Scientist: The target is a bacterial KaiB domain protein, and the binder is a nanobody.

Target sequence: MSNYLLRLYITGNSLNSQRAIANLLKLCREELNNKYQVEIIDVLEEPARAEREKILVTPTLIKQLPPPLQRIIGDLSNRENVICGLDLIDQ

Starting nanobody sequence: DVQLVESGGGLVQPGGSLRLSCAYSGSGVRFLFIDWYRQAPGKERELVAGIPLIGEDPADSTNYADSVKGRFTISRDSAKNTVYLQMNSLKPEDTAVYYCNAPVLRNNIVYNYWGQGTQVTVSS

Backbone model:
Amino acid sequence: MSNYLLRLYITGNSLNSQRAIANLLKLCREELNNKYQVEIIDVLEEPARAEREKILVTPTLIKQLPPPLQRIIGDLSNRENVICGLDLIDQ
Amino acid sequence: DVQLVESGGGLVQPGGSLRLSCAYSGSGVRFLFIDWYRQAPGKERELVAGIPLIGEDPADSTNYADSVKGRFTISRDSAKNTVYLQMNSLKPEDTAVYYCNAPVLRNNIVYNYWGQGTQVTVSS
């Protein structure tokens, strides 16, 4: 079974940041079971990392693994768009 | 280090009530969510209820399994670092070991931790 590596870039502790974190963890818990690893990166604390990954807006979710690399921008509130856009469910 | 400790389980008659507690602790980490799971004999562990520990409005992300909606209520007391599961109108089908689970942020990585579980038995 493949493990998902998901990285969520946020800016500070804003409401958008809190919503994105909550939505991501809910999706992972409900759809990915124990087959995921999540990193949460605050661009204010790690600006060089955000620049290397070309993060232009936050929140941005990157699926690093499994390949290919995919991105979703926003607070992740539309669950189906996130699942489909990142191919998160391996049926 | 990180610890999740469940308590409040026991034997109760159908229609009765129990309140489970999940005390969480850990230095240098941020607890993001607390979920309650249960596992009946011979069955897979299933999610019962979850509550966020981040943000100021937990109602938006609080959720319940269909089988417990209206009967169970999850709540938090941040001053005591404890999450509660109030279980009302208990049925024999609710008999299980109840576990709390938490995704915890440490050094930008989210790790999942489990408690040891507390037994709930509903029998007449």

Where do they meet?

Colleague: At a target helix carrying Gln18, Ile21, Ala22, Leu25 and Arg29, and a neighboring strand carrying Val38 and Ile40. The nanobody's CDR1 and CDR2 loops face the helix, while CDR3 pairs with the strand through backbone hydrogen bonds. Numbering is sequential along each chain. All structures and effects on binding here are computed predictions, not measurements.

Scientist: What does the first trial, p.Glu56Ala + p.Asp57Glu + p.Asn112Gln, do to the nanobody?

Colleague: Predicted binding is unchanged. Binder position 56 only grazes target Gln18 with either side chain, and position 57 still has no lasting partner. Binder Gln112 turns a faint contact with target Tyr36 into a hydrogen bond, but the set brings no net gain. The starting design remains the parent sequence, the best so far and the base for the next trial.

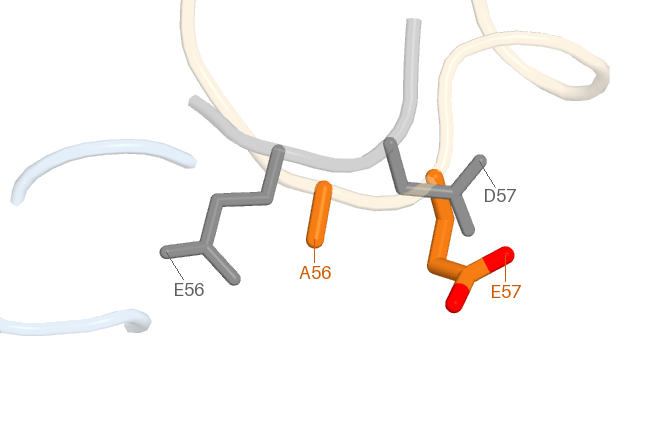
The mutations p.Glu56Ala + p.Asp57Glu, with old side chains gray and new ones orange; target residues, blue in close-ups, are too distant to appear here. The close-ups each come from a single predicted structure, whose polar contacts are dashed; the description keeps to bonds found in a majority of the models.

Scientist: And p.Gly55Phe + p.Pro58Val + p.Ile109Arg?

Colleague: It scores about level with the parent sequence, which stays. Binder Phe55 rests against target Gln18 and Ala22, where glycine hardly reaches Gln18. Binder Arg109 replaces light strand contacts with a hydrogen bond to target Gln37 and packing against Glu39, while position 58 remains unengaged. The contacts don't explain the lack of gain.

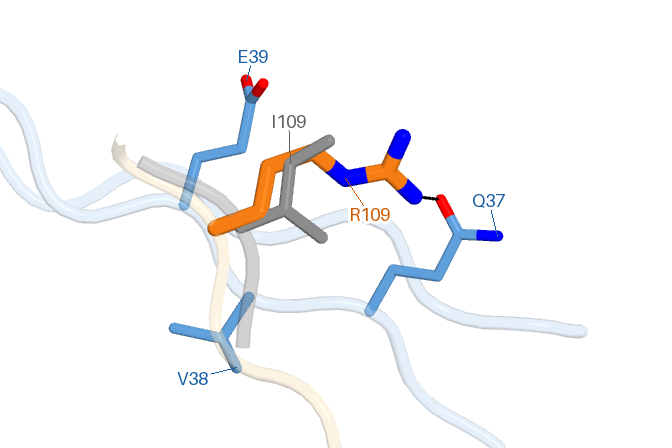
The mutation p.Ile109Arg beside target Gln37, Val38 and Glu39.

Scientist: What about p.Pro58Phe alone?

Colleague: Predicted binding is essentially the same, so it isn't kept. Proline has no stable contact, whereas the aromatic ring reaches target Leu15, Gln18 and Arg19. Covering that surface is apparently not enough by itself.

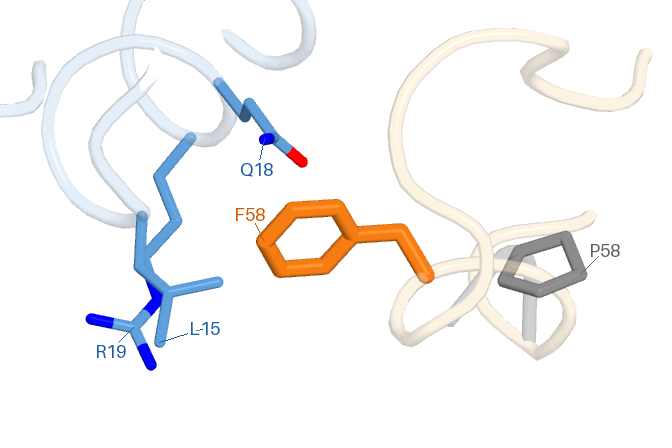
The mutation p.Pro58Phe with target Leu15, Gln18 and Arg19.

Scientist: How does p.Asp57Glu + p.Pro58Phe + p.Asn108Ser fare?

Colleague: It outperforms the parent sequence in silico and replaces it. Binder Glu57, longer than the unengaged aspartate, lies against target Leu15, and Phe58 again meets Leu15, Gln18 and Arg19. Binder Ser108 keeps asparagine's backbone bond to target Ile40 and its hydrogen bond to Glu46. Since Phe58 alone is neutral, the gain presumably needs at least one of the other mutations, but neither is isolated.

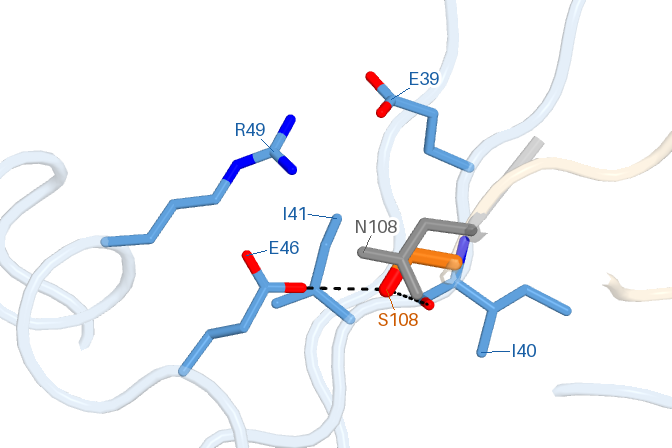
The mutation p.Asn108Ser near target Ile40, Ile41, Glu46 and Arg49.

Scientist: What comes of p.Phe33Asp + p.Gly55Ser + p.Ile109Tyr?

Colleague: The set is computed to be neutral and is left behind. Binder position 33 trades hydrophobic contact with target Leu25 for a salt bridge to Arg29. Binder Ser55 adds a hydrogen bond to target Gln18, and Tyr109 leans on target Glu39 as isoleucine does. The polar gains may simply offset the lost packing.

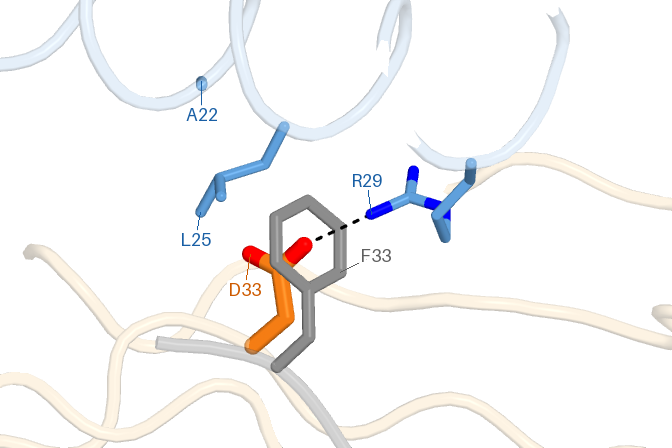
The mutation p.Phe33Asp with target Ala22, Leu25 and Arg29.

Scientist: And p.Glu57Asn + p.Ser108Gly + p.Ile109Val?

Colleague: Predicted binding is reduced, so the parent sequence stands. There, these binder positions contact target Leu15, Ile40 with Glu46, and Glu39, respectively. The variant can't be placed reliably, so its contacts are unknown. Glycine might loosen the backbone that pairs with the strand, although any of the three mutations could be responsible.

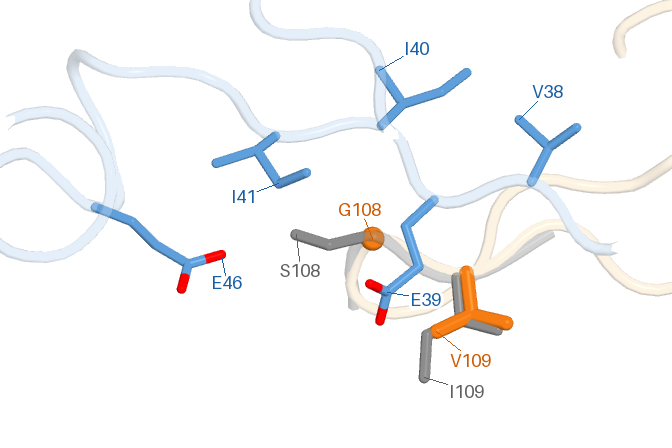
The mutations p.Ser108Gly + p.Ile109Val alongside target Val38, Glu39, Ile40 and Glu46.

Scientist: What does p.Arg30Tyr do in CDR1?

Colleague: It scores below the parent sequence and is dropped. Binder Arg30 hydrogen-bonds to target Asn13, while tyrosine finds no consistent partner. Binder Phe58 also loses its contact with target Leu15. A long, flexible donor probably reaches Asn13 more easily than a rigid ring does.

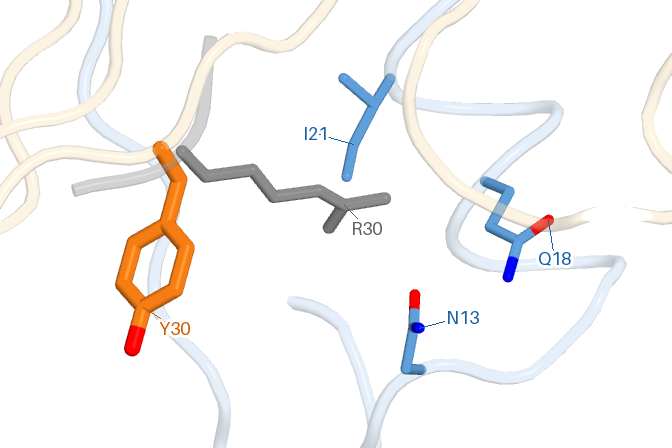
The mutation p.Arg30Tyr near target Asn13, Gln18 and Ile21.

Scientist: How about p.Phe33Val?

Colleague: Predicted binding is about unchanged, and phenylalanine stays. The ring sits against target Leu25, whereas the smaller valine only brushes Leu25 and Arg29. That suggests the ring contributes little overall at this position.

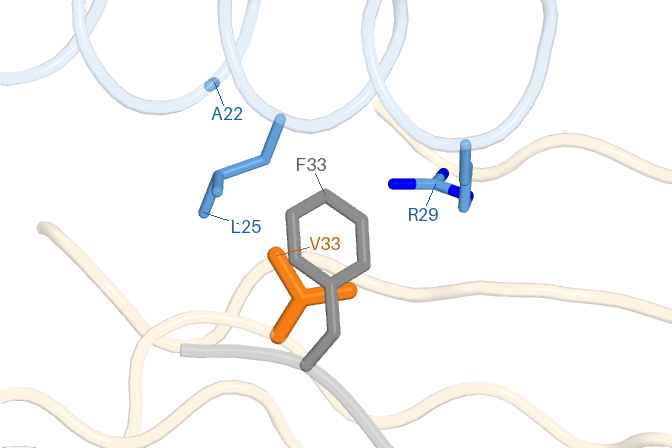
The mutation p.Phe33Val facing target Ala22, Leu25 and Arg29.

Scientist: And p.Ser108Leu in CDR3?

Colleague: It is computed to be unfavorable, so serine stays. Serine bonds to target Glu46 and, through its backbone, to Ile40, but the leucine variant yields no trustworthy arrangement. Leucine is bulkier and its side chain can't hydrogen-bond, which may suit the charged surroundings of target Glu46 and Arg49 poorly.

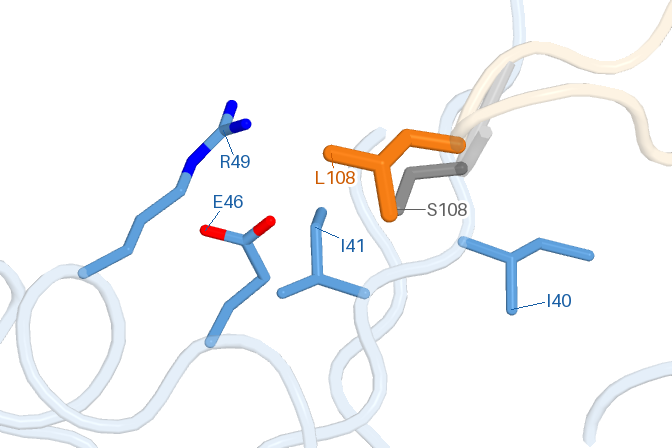
The mutation p.Ser108Leu with target Ile40, Ile41, Glu46 and Arg49.

Scientist: What happens with p.Leu105Ile?

Colleague: It underperforms in silico and isn't carried forward. Binder Leu105 makes hydrophobic contact with target Ile40, and the variant's placement is too uncertain to compare. Isoleucine is the same size but branches closer to the backbone, so shape may matter here, either for packing or for the loop's conformation.

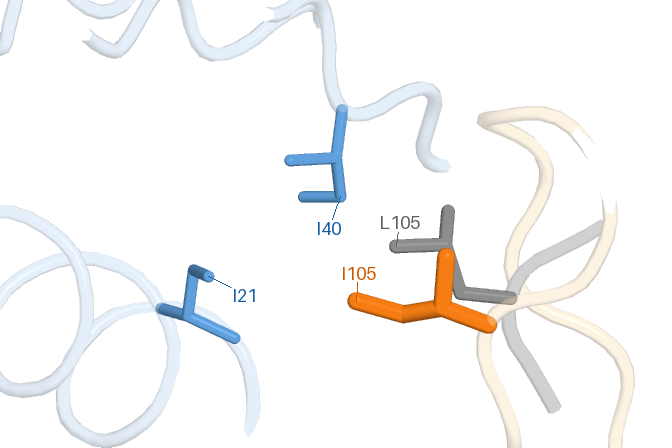
The mutation p.Leu105Ile beside target Ile21 and Ile40.

Scientist: And p.Leu32Arg + p.Gly50Thr + p.Glu57Asp?

Colleague: Predicted binding is far weaker, and the parent sequence is retained. In it, binder Leu32 meets target Leu25, Glu57 meets target Leu15, and Gly50 has no regular target partner. No dependable complex emerges for the variant. A charge next to hydrophobic Leu25 is a plausible cause, but threonine could also crowd the nanobody's own structure, and the shorter aspartate could lose Leu15.

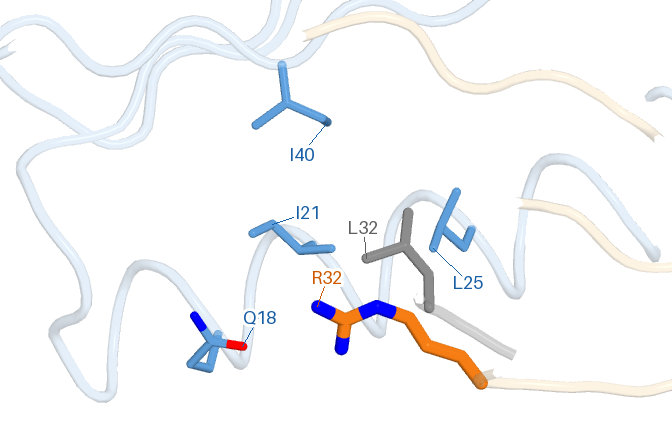
The mutation p.Leu32Arg among target Gln18, Ile21, Leu25 and Ile40.

Scientist: What does p.Gly55Leu give?

Colleague: Predicted binding is improved, making this the new parent sequence. Glycine only skims target Gln18, while leucine lies across Gln18, Arg19 and Ala22, though binder Phe58 gives up its Gln18 contact. Leucine probably covers the alanine and the nonpolar stems of the two longer side chains. Phenylalanine reaches this patch in an earlier trial without a net gain, so either its shape or its accompanying sequence may matter.

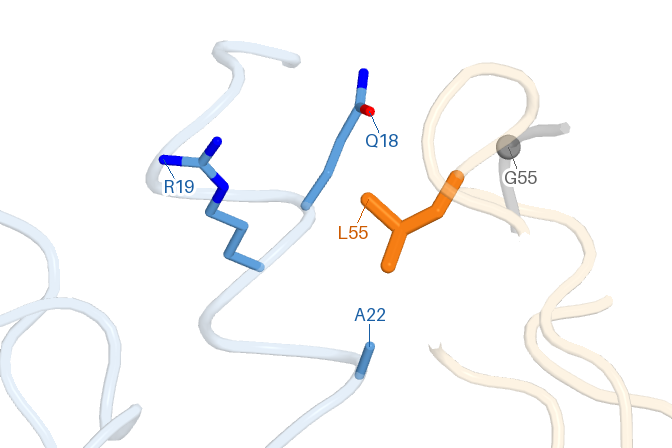
The mutation p.Gly55Leu with target Gln18, Arg19 and Ala22.

Scientist: And p.Phe33Met?

Colleague: It scores above the parent sequence and is carried forward. Phenylalanine now touches target Ala22 and Leu25, and methionine keeps only Leu25, while binder Asn112 gains a hydrogen bond to target Tyr36. The local contacts don't explain the gain. Perhaps a flexible chain fits the helix better than a ring, while retaining reach that valine lacks.

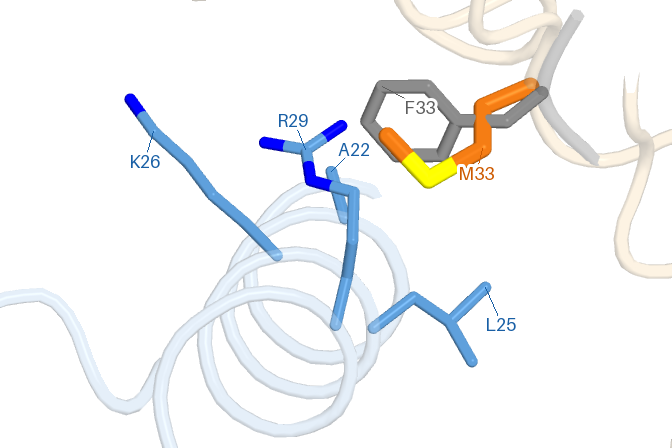
The mutation p.Phe33Met beside target Ala22, Leu25, Lys26 and Arg29.

Scientist: How does p.Pro52Met + p.Ile54Phe + p.Asn112Gln turn out?

Colleague: The combination is computed to be favorable and becomes the parent sequence. Binder Met52 settles against target Ala22 and Lys26, where proline only grazes Ala22. Binder Phe54 keeps isoleucine's contacts with target Gln18 and Ile21 and adds Ala22. Binder Gln112 loses the bond to target Tyr36 and just brushes Asn34. Also gone are the contacts of binder Arg30, Leu32 and Leu55 with target Asn13, Ile21 and Arg19, respectively. Fuller coverage around Ala22 may outweigh these losses, but no single mutation can take the credit.

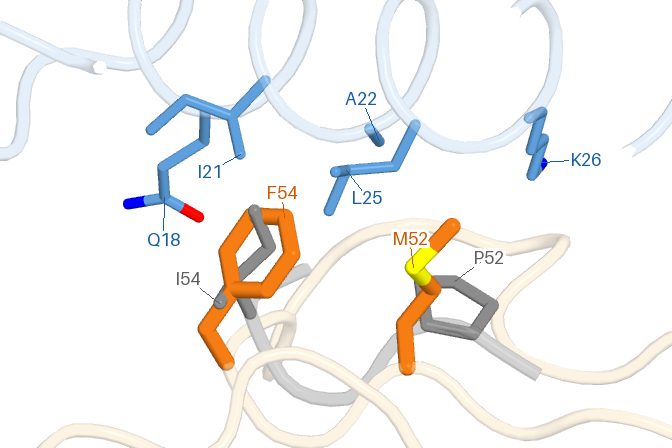
The mutations p.Pro52Met + p.Ile54Phe with target Gln18, Ile21, Ala22 and Lys26.

Scientist: What about p.Phe54Ser?

Colleague: Predicted binding is weaker, so phenylalanine stays. Its ring spans target Gln18, Ile21 and Ala22, and serine holds on to none of them. This single mutation suggests that the patch favors a sizable hydrophobic side chain.

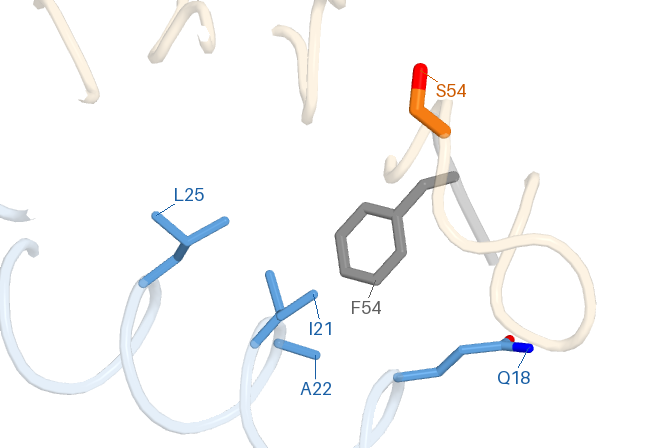
The mutation p.Phe54Ser facing target Gln18, Ile21, Ala22 and Leu25.

Scientist: And p.Met33Tyr + p.Phe58Pro + p.Ser108Asn?

Colleague: It scores far below the parent sequence and is discarded. Binder Tyr33 keeps target Leu25 but loses the Arg29 contact that methionine now makes, and Pro58 loses light contacts with target Leu15 and Gln18. Yet binder Asn108 keeps the backbone bond to target Ile40 and adds a bond to Glu46, which serine by now lacks, and binder Leu105 regains contact with Ile40. These contacts don't account for so large a drop.

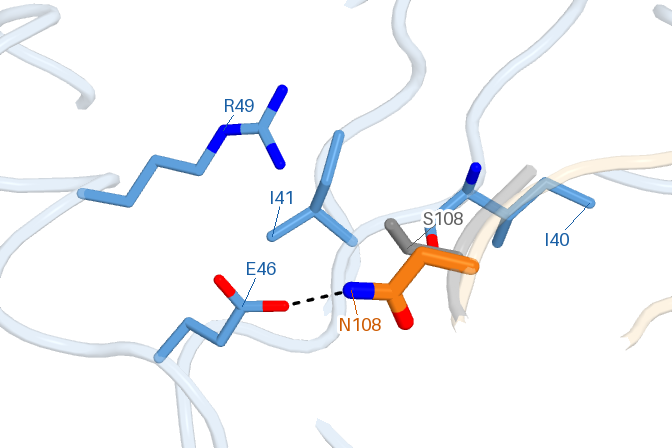
The mutation p.Ser108Asn near target Ile40, Ile41, Glu46 and Arg49.

Scientist: Which design is best overall?

Colleague: The one carrying p.Phe33Met + p.Pro52Met + p.Ile54Phe + p.Gly55Leu + p.Asp57Glu + p.Pro58Phe + p.Asn108Ser + p.Asn112Gln. It far outperforms the starting design in silico, and its interface is predicted with confidence.

Final sequence: DVQLVESGGGLVQPGGSLRLSCAYSGSGVRFLMIDWYRQAPGKERELVAGIMLFLEEFADSTNYADSVKGRFTISRDSAKNTVYLQMNSLKPEDTAVYYCNAPVLRNSIVYQYWGQGTQVTVSS

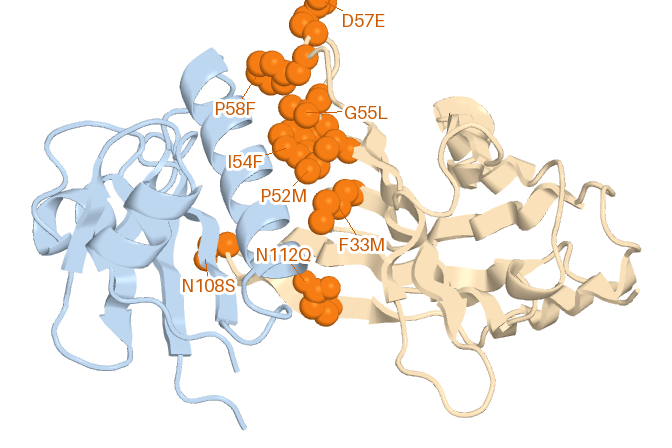
The whole final complex, with the target pale blue, the binder pale orange and side chains that differ from the start as orange spheres.

Scientist: So what does this target want from a binder?

Colleague: Along the helix, the predictions favor hydrophobic coverage. Binder Leu32 and Met33 cover target Leu25, Met52 covers target Ala22 and Lys26, Phe54 spans target Gln18, Ile21 and Ala22, and Leu55 rests on target Gln18. Single mutations support the choices at 33, 54 and 55. Target Arg29 takes a salt bridge from binder Asp35, a hydrogen bond from Asn63 and packing from Leu47, although no trial varies those three.

Along the strand, they favor backbone pairing of binder Ser108 and Val110 with target Ile40 and Val38, with a small polar side chain at 108 and leucine at 105.

They disfavor serine at binder position 54, leucine at 108, isoleucine at 105 and tyrosine at 30, and possibly a charge at 32. Extra contacts alone don't guarantee stronger predicted binding, so the fit of each side chain appears to matter as much as its reach.